Biochemist: The target is the bacterial flagellar secretion chaperone FliS: MYKKNAHELYKNVQITTTDKGRLLLMMYEGAIKFLRQAKSGLESNDIPKFCRFLSKAQAIIAELMNTLDFEKGGKIARDLDRLYDFMLFYLTEANLQRDAEKVQKVIELIDTIYSAYKEIIENQKESTKAVEEDKEDSSSEEKPSGRIEISL

The starting minibinder is: SKALARRMKNILEMLKELLKFLKKVLKKFKKALKSGEEEDEKKKKKTKKDIEILEMMIIQLKKLIEIFEEMIREAEEEEEQ

Predicted complex (target, then binder):
């Protein structure tokens, strides 16, 4: 087996031991970080810094739109798509006007969405983690059969 | 700026409709838990977690609505200059 291909496959699986939810949270965190750096650029009159980091944040927001699953997400996915689209438009307005307050408002919007997803994803992860951490060598209480010597 | 305020109002309406939707879903989950229709303990535990998630989503959604209400107020005040 070609180890480099297998290594990259396992690397992707290992990075996403955090699953797709962890990647989503990292995208929100990155967007917020870039927007804060963009706002800092405006406040220090560093227009190149502002433009660079605003563009990076807009790219992440566009990618967030691409991650939406309309089949499974239904109404929530459609509403979130419209909200992301508004954020991209609003940041374009902030860019044209050099408006740090508009950037701050988008930070607040994204942080609010991020907080909701963070709670959902970390709650699910803790629930599945607790089931898996049912002390594999102590008890198999999910199935109180005598099969523990096989599972262990 | 009138176009911007109109876009914000459209999003606000969307968020308010989503809030109504989530409250209806929450009410159904709470009713199912109280009526005892879910007798499986694993399903009961999952339903309780879903209720907690829904309640948190509603809190965050109300915060989004407040942010948009403020944005609209500010945009309208700028137009009245």
């Amino acid at each position: 087996m070609y180890k480099k291909n297998a290594h990259e496959l396992y690397k992707n699986v290992q990075i996403t031991t955090t699953d797709k939810g962890r990647l989503l949270l990292m995208m929100y965190e990155g967007a917020i970080k870039f927007l804060r750096q963009a706002k800092s650029g405006l406040e220090s009159n560093d227009i190149p810094k502002f433009c660079r980091f605003l563009s990076k944040a807009q790219a992440i927001i566009a990618e967030l739109m691409n991650t939406l699953d309309f089949e499974k997400g239904g109404k929530i996915a459609r509403d979130l798509d419209r909200l992301y689209d508004f954020m991209l438009f609003y940041l374009t307005e902030a860019n044209l006007q050099r408006d740090a307050e508009k950037v701050q408002k988008v930070i607040e919007l994204i942080d609010t969405i991020y907080s909701a997803y963070k709670e959902i994803i970390e709650n699910q992860k803790e629930s599945t983690k607790a089931v898996e951490e049912d002390k594999e060598d102590s008890s198999s209480e999910e199935k109180p059969s005598g099969r523990i010597e096989i599972s262990l | 700026s009138k176009a911007l305020a109109r876009r914000m109002k459209n999003i606000l309406e969307m968020l308010k409709e989503l809030l109504k939707f989530l409250k209806k879903v929450l009410k159904k989950f709470k009713k199912a838990l109280k009526s005892g229709e879910e007798e499986d303990e694993k399903k009961k535990k999952k339903t309780k977690k879903d209720i907690e998630i829904l309640e948190m989503m509603i809190i965050q959604l109300k915060k989004l609505i407040e942010i948009f209400e403020e944005m609209i107020r500010e945009a309208e005040e700028e137009e009245e200059q």

Structural biologist: All the structures and binding effects here come from computer prediction, not from experiments.

Biochemist: The first design swaps L18W and Q60E. What do the old residues touch?

Structural biologist: L18, in the binder's first helix, rests on target K75, and Q60, in the second, on target T112 and A116. Computed binding goes down sharply. W18 lies against target D79 instead, and E60 keeps only A116. A new acid near target E119 may be unwelcome, though the bulky tryptophan could equally be responsible.

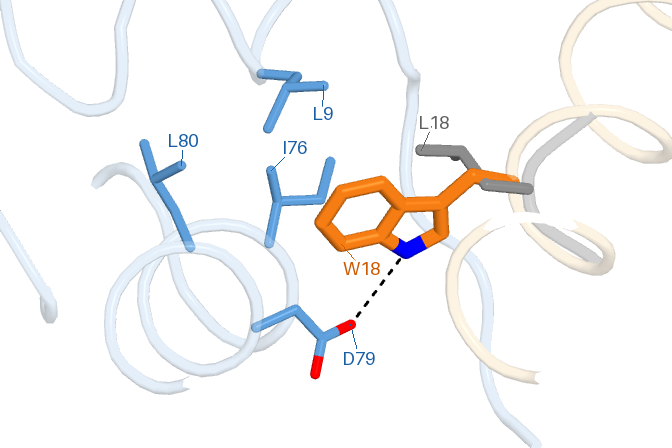
L18W, with the old binder laid onto the new pose, shows the old side chain in gray, the new in orange and target L9, I76, D79 and L80 in blue. Only one of the repeated predictions is pictured each time, with dashes for its possible hydrogen bonds; the text goes by what most predictions agree on, which may be fewer bonds.

Biochemist: What about K49A with I67N?

Structural biologist: In the parent, still the starting design, K49 hydrogen-bonds to target N123, and I67 lies against target E108 and L109. The pair is predicted to be very harmful, leaving no reliable placement for the binder. Losing the hydrogen bond or putting a polar amide against L109 could each explain it.

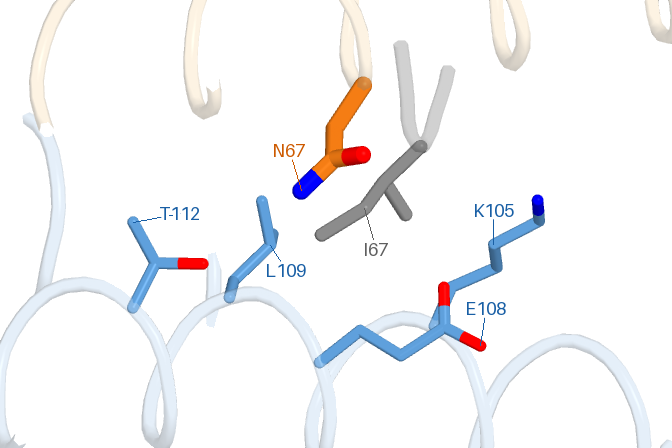
I67N is shown with target K105, E108, L109 and T112.

Biochemist: And I11L with L22A, both in the first helix?

Structural biologist: I11 sits against target R82 and F86, while L22 only grazes target I76. Computed binding falls steeply, and the complex becomes uncertain. Leucine branches differently from isoleucine and may fit F86 less well, while alanine might weaken the packing between the binder's helices.

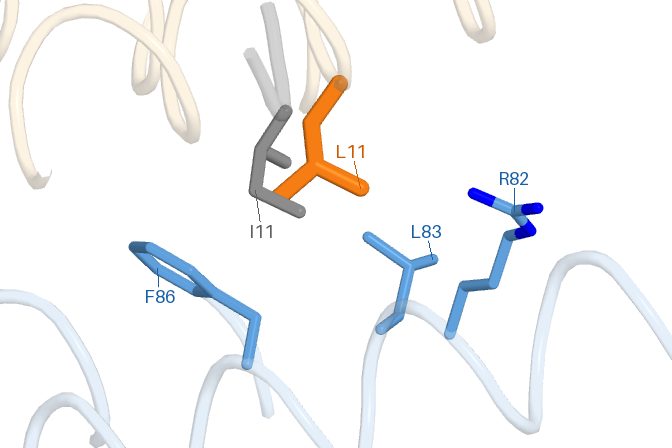
I11L is shown with target R82, L83 and F86.

Biochemist: Next come F68Y and E70H.

Structural biologist: F68 nestles among target L83, F86 and L109, and E70 forms a salt bridge with target K105. These swaps are predicted to do great harm, with no dependable pose. Tyrosine would bring a hydroxyl into a greasy patch, and histidine lacks the negative charge that pairs with K105, so both are suspects.

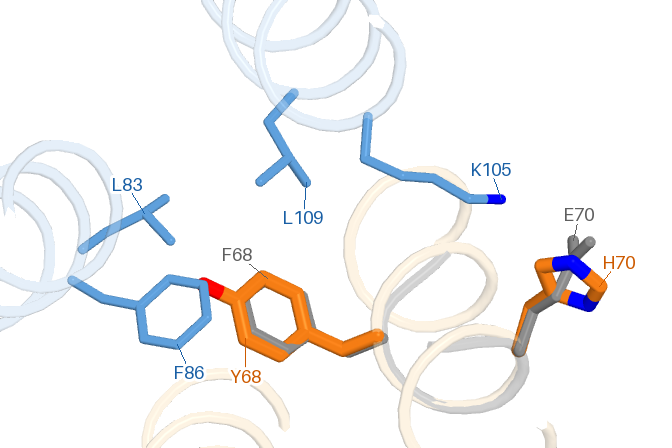
The F68Y and E70H variant is laid onto the earlier design's pose, with target L83, F86, K105 and L109.

Biochemist: How do M14N and L64Q fare?

Structural biologist: M14 lies along target D79 and R82, and L64 meets target L109, T112 and I113. Computed binding drops a long way, and the binder finds no convincing position. Both swaps replace a hydrophobic side chain with an amide, which probably costs more to remove from water than it gains on such surfaces.

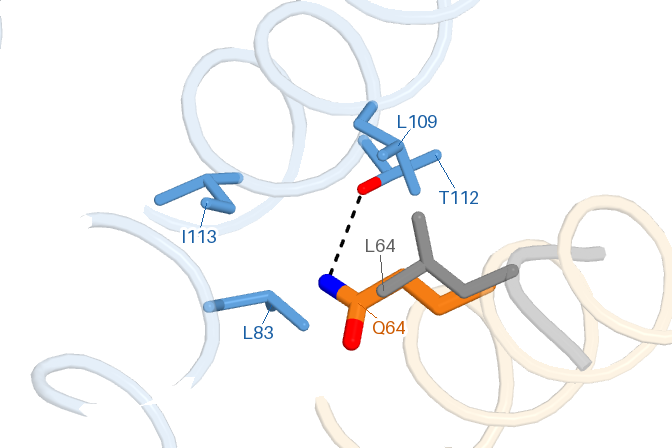
L64Q is shown with target L83, L109, T112 and I113.

Biochemist: Suppose we take E52A with F68W.

Structural biologist: E52 has no lasting contact with the target, whereas F68 occupies the patch of target L83, F86 and L109. The prediction is strongly harmful, without a trustworthy pose. Considering tyrosine too, I suspect this site takes nothing larger or more polar than phenylalanine, although neither swap comes alone.

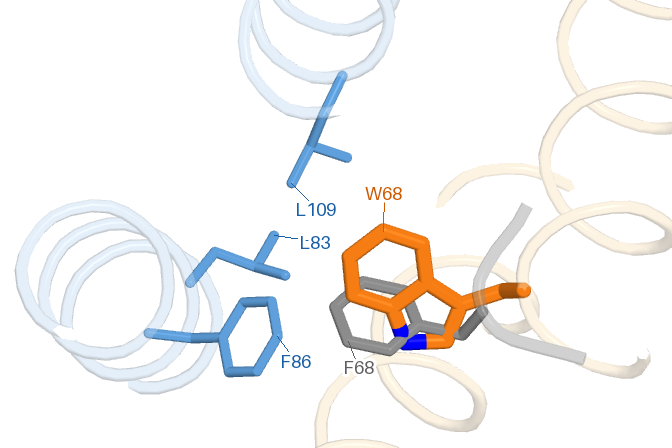
F68W is shown with target L83, F86 and L109.

Biochemist: What happens with N10H and K63V?

Structural biologist: N10 brushes target R82, and K63 leans on target T112. Down goes computed binding, by a wide margin, and the arrangement is unresolved. Valine is shorter than lysine and less suited to a helix, but such modest contacts don't explain so large a loss.

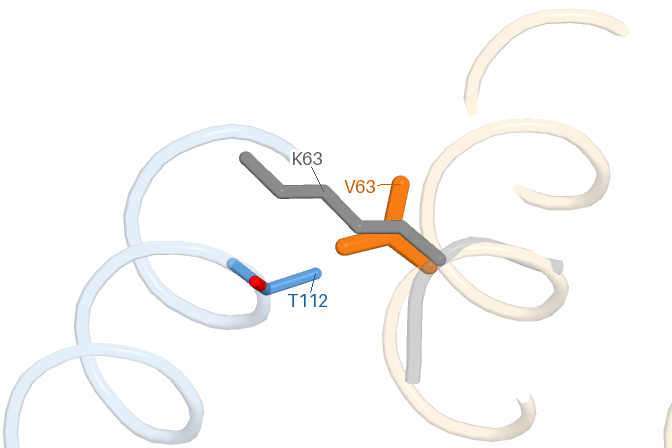
The K63V variant is laid onto the earlier design's pose, with target T112.

Biochemist: And K63Y together with I67Q?

Structural biologist: K63 rests on target T112, and I67 on target E108 and L109. This is predicted to be very harmful. Yet Y63 and Q67 keep those partners, and Q67 adds a hydrogen bond to the backbone of E108. The contacts give no clear cause. Both amides at binder position 67 accompany large losses, hinting at a hydrophobic preference, but so do both replacements of K63.

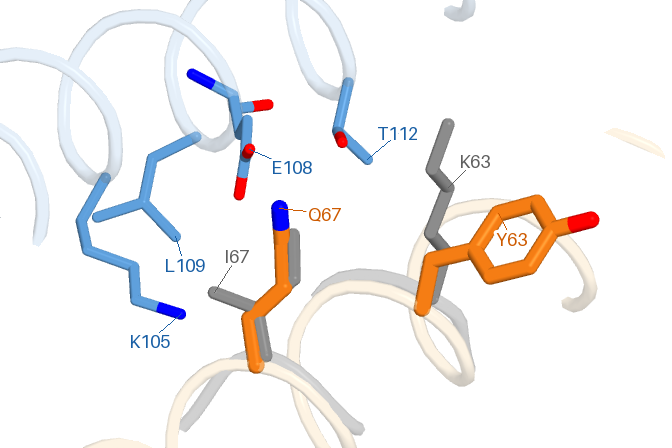
I67Q and K63Y are shown with target K105, E108, L109 and T112.

Biochemist: What of M56I and A75E, in the second helix?

Structural biologist: M56 touches target A116 and E119, and A75 has no steady partner on the target. Computed binding goes up, and this design becomes the parent. I56 retains both contacts and adds target I120, while E75 stays clear of the interface. A compact hydrophobic branch against I120 is a plausible reason, though E75 could help indirectly.

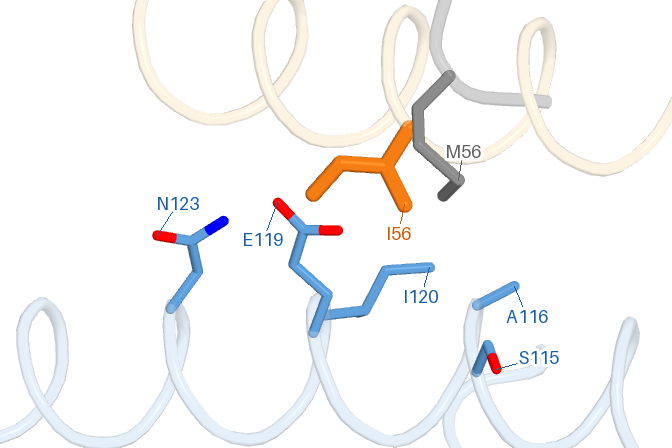
M56I is shown with target S115, A116, E119, I120 and N123.

Biochemist: On that parent, what do K46E and M71D do?

Structural biologist: K46 skims target R147, and M71 lies among target F86, Y90 and K105. They are predicted to be severely harmful, and no pose is credible. A short, charged aspartate seems a poor substitute for methionine against two aromatic rings, but the charge reversal at binder position 46 may contribute.

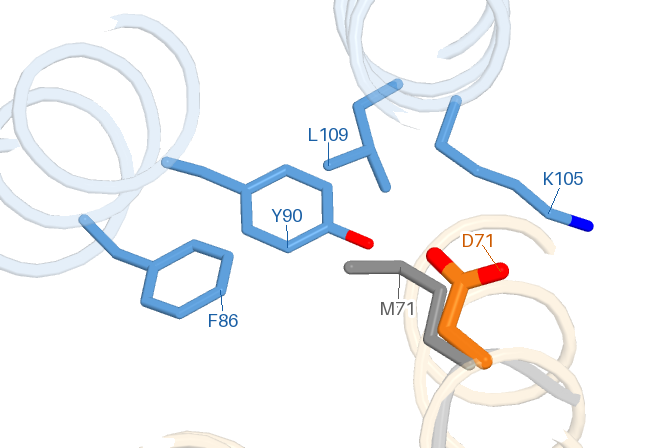
The M71D variant is laid onto the earlier design's pose, with target F86, Y90, K105 and L109.

Biochemist: Then K42Y with K49Q?

Structural biologist: K42 lies against target D134 and S138, and in this parent K49 only just reaches target S127. Computed binding is about unchanged, so the parent stays. The binder shifts, Y42 has no steady contact, and Q49 settles against S127. Neither lysine seems essential here.

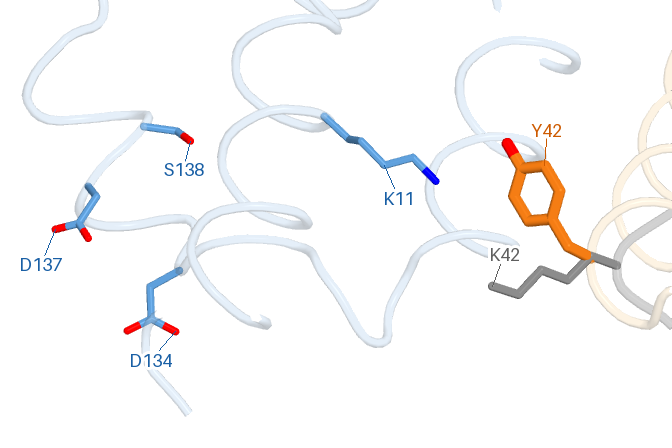
K42Y is shown with target K11, D134, D137 and S138.

Biochemist: How about M14F and D40P?

Structural biologist: M14 rests on target D79 and R82, while D40, in the binder's loop, has no regular target contact. The result is a large fall in computed binding. F14 keeps both partners, but the binder moves, losing its contacts from I11, F21 and I56 to target R82, K75 and A116, respectively, while gaining others with target A6 and D85. Methionine may offer a flexible, greasy reach that neither phenylalanine nor asparagine matches, or proline may distort the loop.

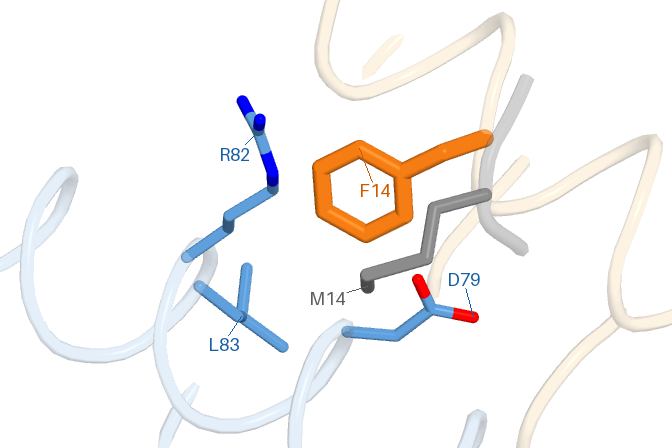
M14F is shown with target D79, R82 and L83.

Biochemist: What about E52K and Q60K?

Structural biologist: E52 now grazes target N123, and Q60 lies on target T112 and A116. The pair is predicted to be helpful, and both swaps go into the new parent. K60 keeps those contacts, hydrogen-bonds to target S115 and forms a salt bridge with target E119, while K52 still only grazes N123. The pose shifts, and binder M8 and I56 let go of target Y90 and A116, respectively. Charge pairing with E119 would fit both this gain and the loss with Q60E, though K52 also makes the binder more positive.

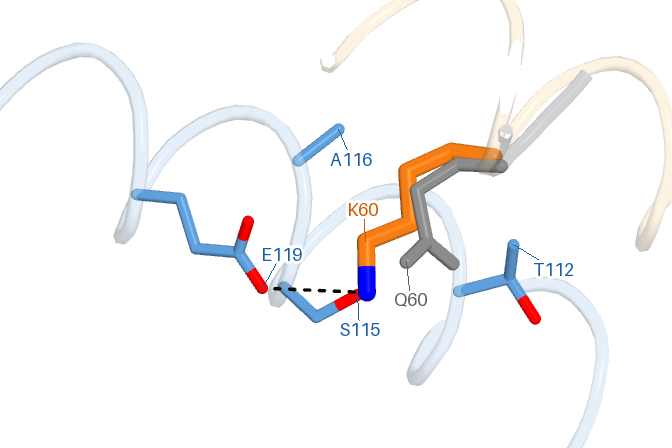
Q60K is shown with target T112, S115, A116 and E119.

Biochemist: Next, N10D and E41K.

Structural biologist: N10 is in slight contact with target R82, and E41 has no steady partner on the target. These are predicted to be harmless, with no real gain, and are not kept. The pose moves, but D10 still only brushes R82 and K41 remains free. Opposite charges apparently achieve little at such a glancing contact.

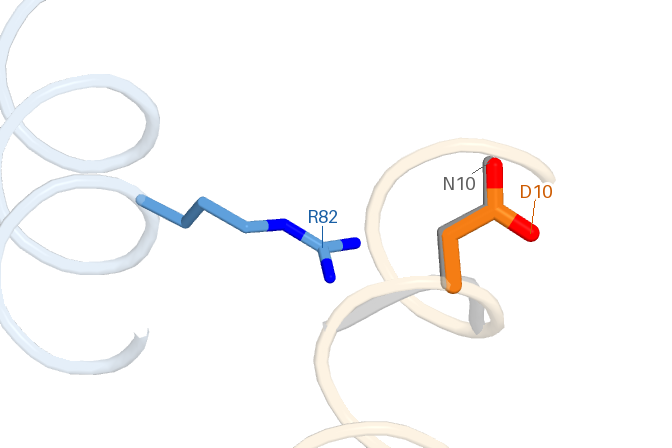
N10D is shown with target R82, the old binder laid onto the new pose.

Biochemist: And L4Q with F21Y?

Structural biologist: L4 covers target F86, F89 and Y90, and F21 meets target K75. Computed binding holds roughly level, so the parent stands. Q4 keeps only F89 but hydrogen-bonds to target E93, binder M8 regains Y90, and Y21 stays on K75. The new contacts may offset the lost packing.

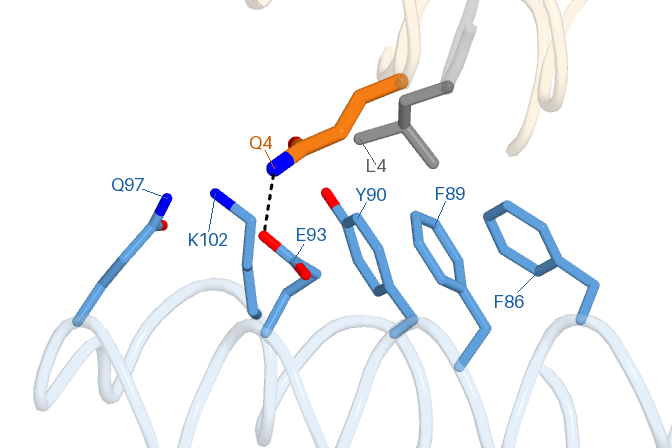
L4Q is shown with target F86, F89, Y90, E93, Q97 and K102.

Biochemist: What if N10D comes with M71I?

Structural biologist: N10 skims target R82, and M71 spans target F86, Y90 and K105. Computed binding goes down, and neither swap is kept. I71 holds Y90 and K105 but loses F86, and a new hydrogen bond from binder E75 to Y90 does not make up the difference. Since N10D looks harmless alongside E41K, M71I is the likelier cause. Isoleucine, like aspartate, probably lacks the length to reach F86.

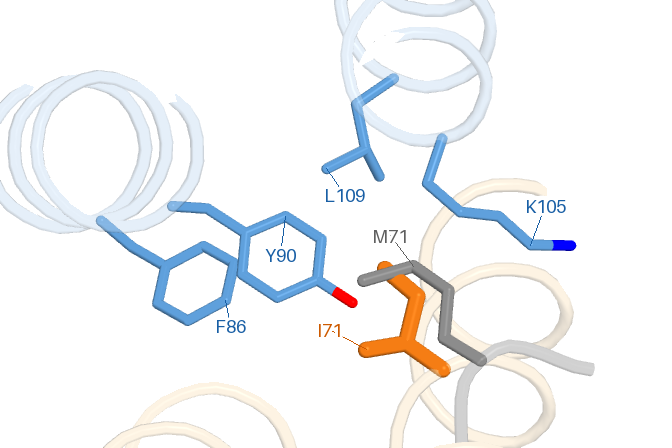
M71I is shown with target F86, Y90, K105 and L109.

Biochemist: How do F21W and I53S turn out?

Structural biologist: F21 touches target K75, and I53 target I120. The swaps are predicted to be harmless but no improvement, leaving the parent in place. In a shifted pose, W21 adds target I76, and S53 stays on I120 while hydrogen-bonding to target N123 and Q124. Those polar neighbors may let serine make up for its smaller hydrophobic surface.

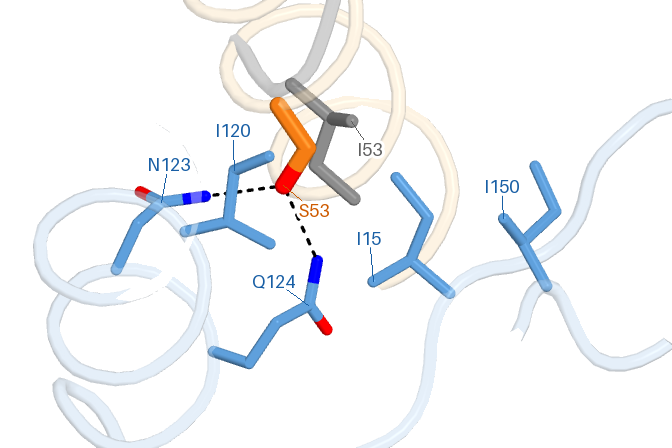
I53S is shown with target I15, I120, N123, Q124 and I150.

Biochemist: What about E41K with K45V?

Structural biologist: E41 makes no lasting target contact, and K45 barely reaches target V131. Computed binding hardly moves, and the parent is retained. Although the pose shifts, K41 stays free and V45 only grazes V131, presumably too lightly for a hydrophobic side chain to pay off.

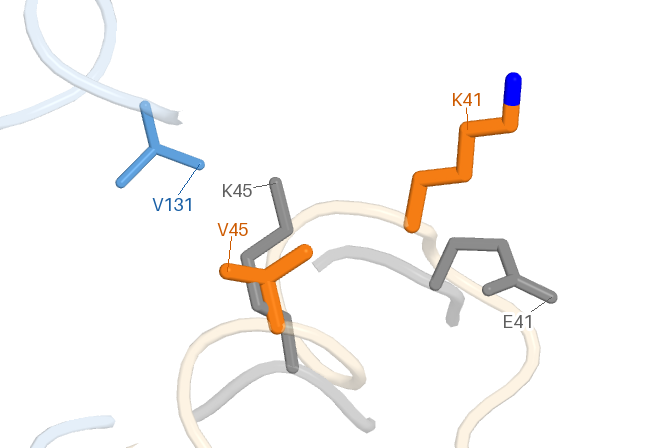
K45V and E41K are shown with target V131.

Biochemist: And F21Y with I53T?

Structural biologist: F21 lies on target K75, and I53 on target I120. This pair is predicted to be neutral and is not carried forward. The binder shifts, but Y21 and T53 keep the same partners. Any of the three aromatic rings seems able to lie along K75, and smaller polar residues appear acceptable beside I120.

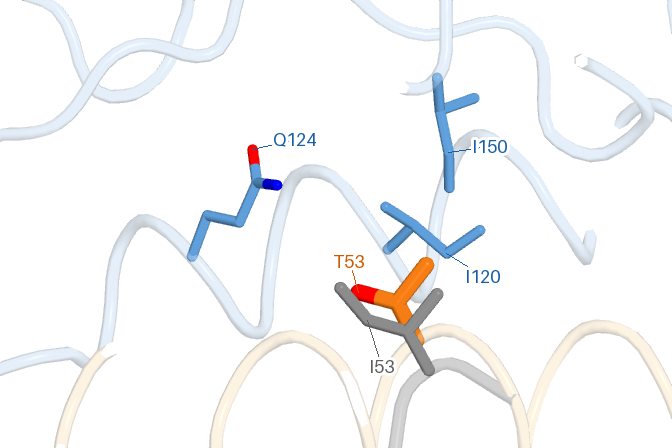
I53T is shown with target I120, Q124 and I150.

Biochemist: Which design is best overall?

Structural biologist: The one combining M56I, A75E, E52K and Q60K. Its computed binding is far above that of the start, and its interface is predicted with confidence: SKALARRMKNILEMLKELLKFLKKVLKKFKKALKSGEEEDEKKKKKTKKDIKILEIMIIKLKKLIEIFEEMIREEEEEEEQ

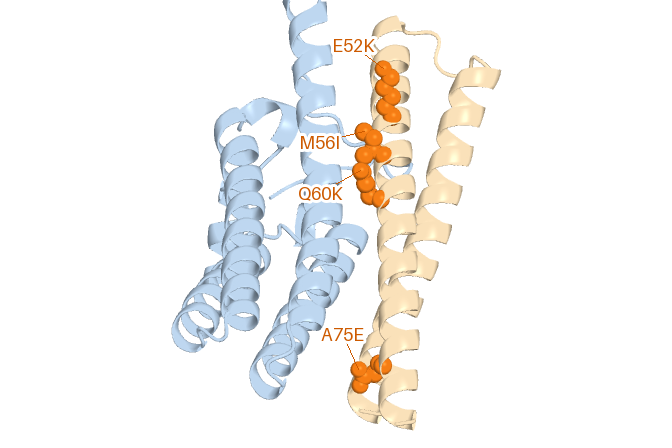
The whole final complex shows the target in pale blue, the binder in pale orange and the side chains that differ from the start as orange spheres.

Biochemist: So what does FliS want from a binder?

Structural biologist: The predictions favor a hydrophobic center, with binder L64, I67, F68 and M71 covering target L83, F86, Y90, L109 and I113, and binder I11 and M14 lying along target D79, R82 and F86. Further along, they favor isoleucine at binder position 56 against target I120, and lysine at 60 to reach target S115 and E119. Binder K63 on target T112 and binder E70 paired with target K105 look worth keeping. Because the swaps come in pairs, each single preference is an inference.

They disfavor polar or charged residues in that center, a modified ring at binder position 68, a shorter side chain at 71 and an acid at 60. Even similar hydrophobic replacements at 11 and 14 look risky. There is more freedom at the binder's edges: position 21 accepts other aromatics, 4 and 53 accept polar residues, and changes at 41, 42 and 45 leave predicted binding much as it is.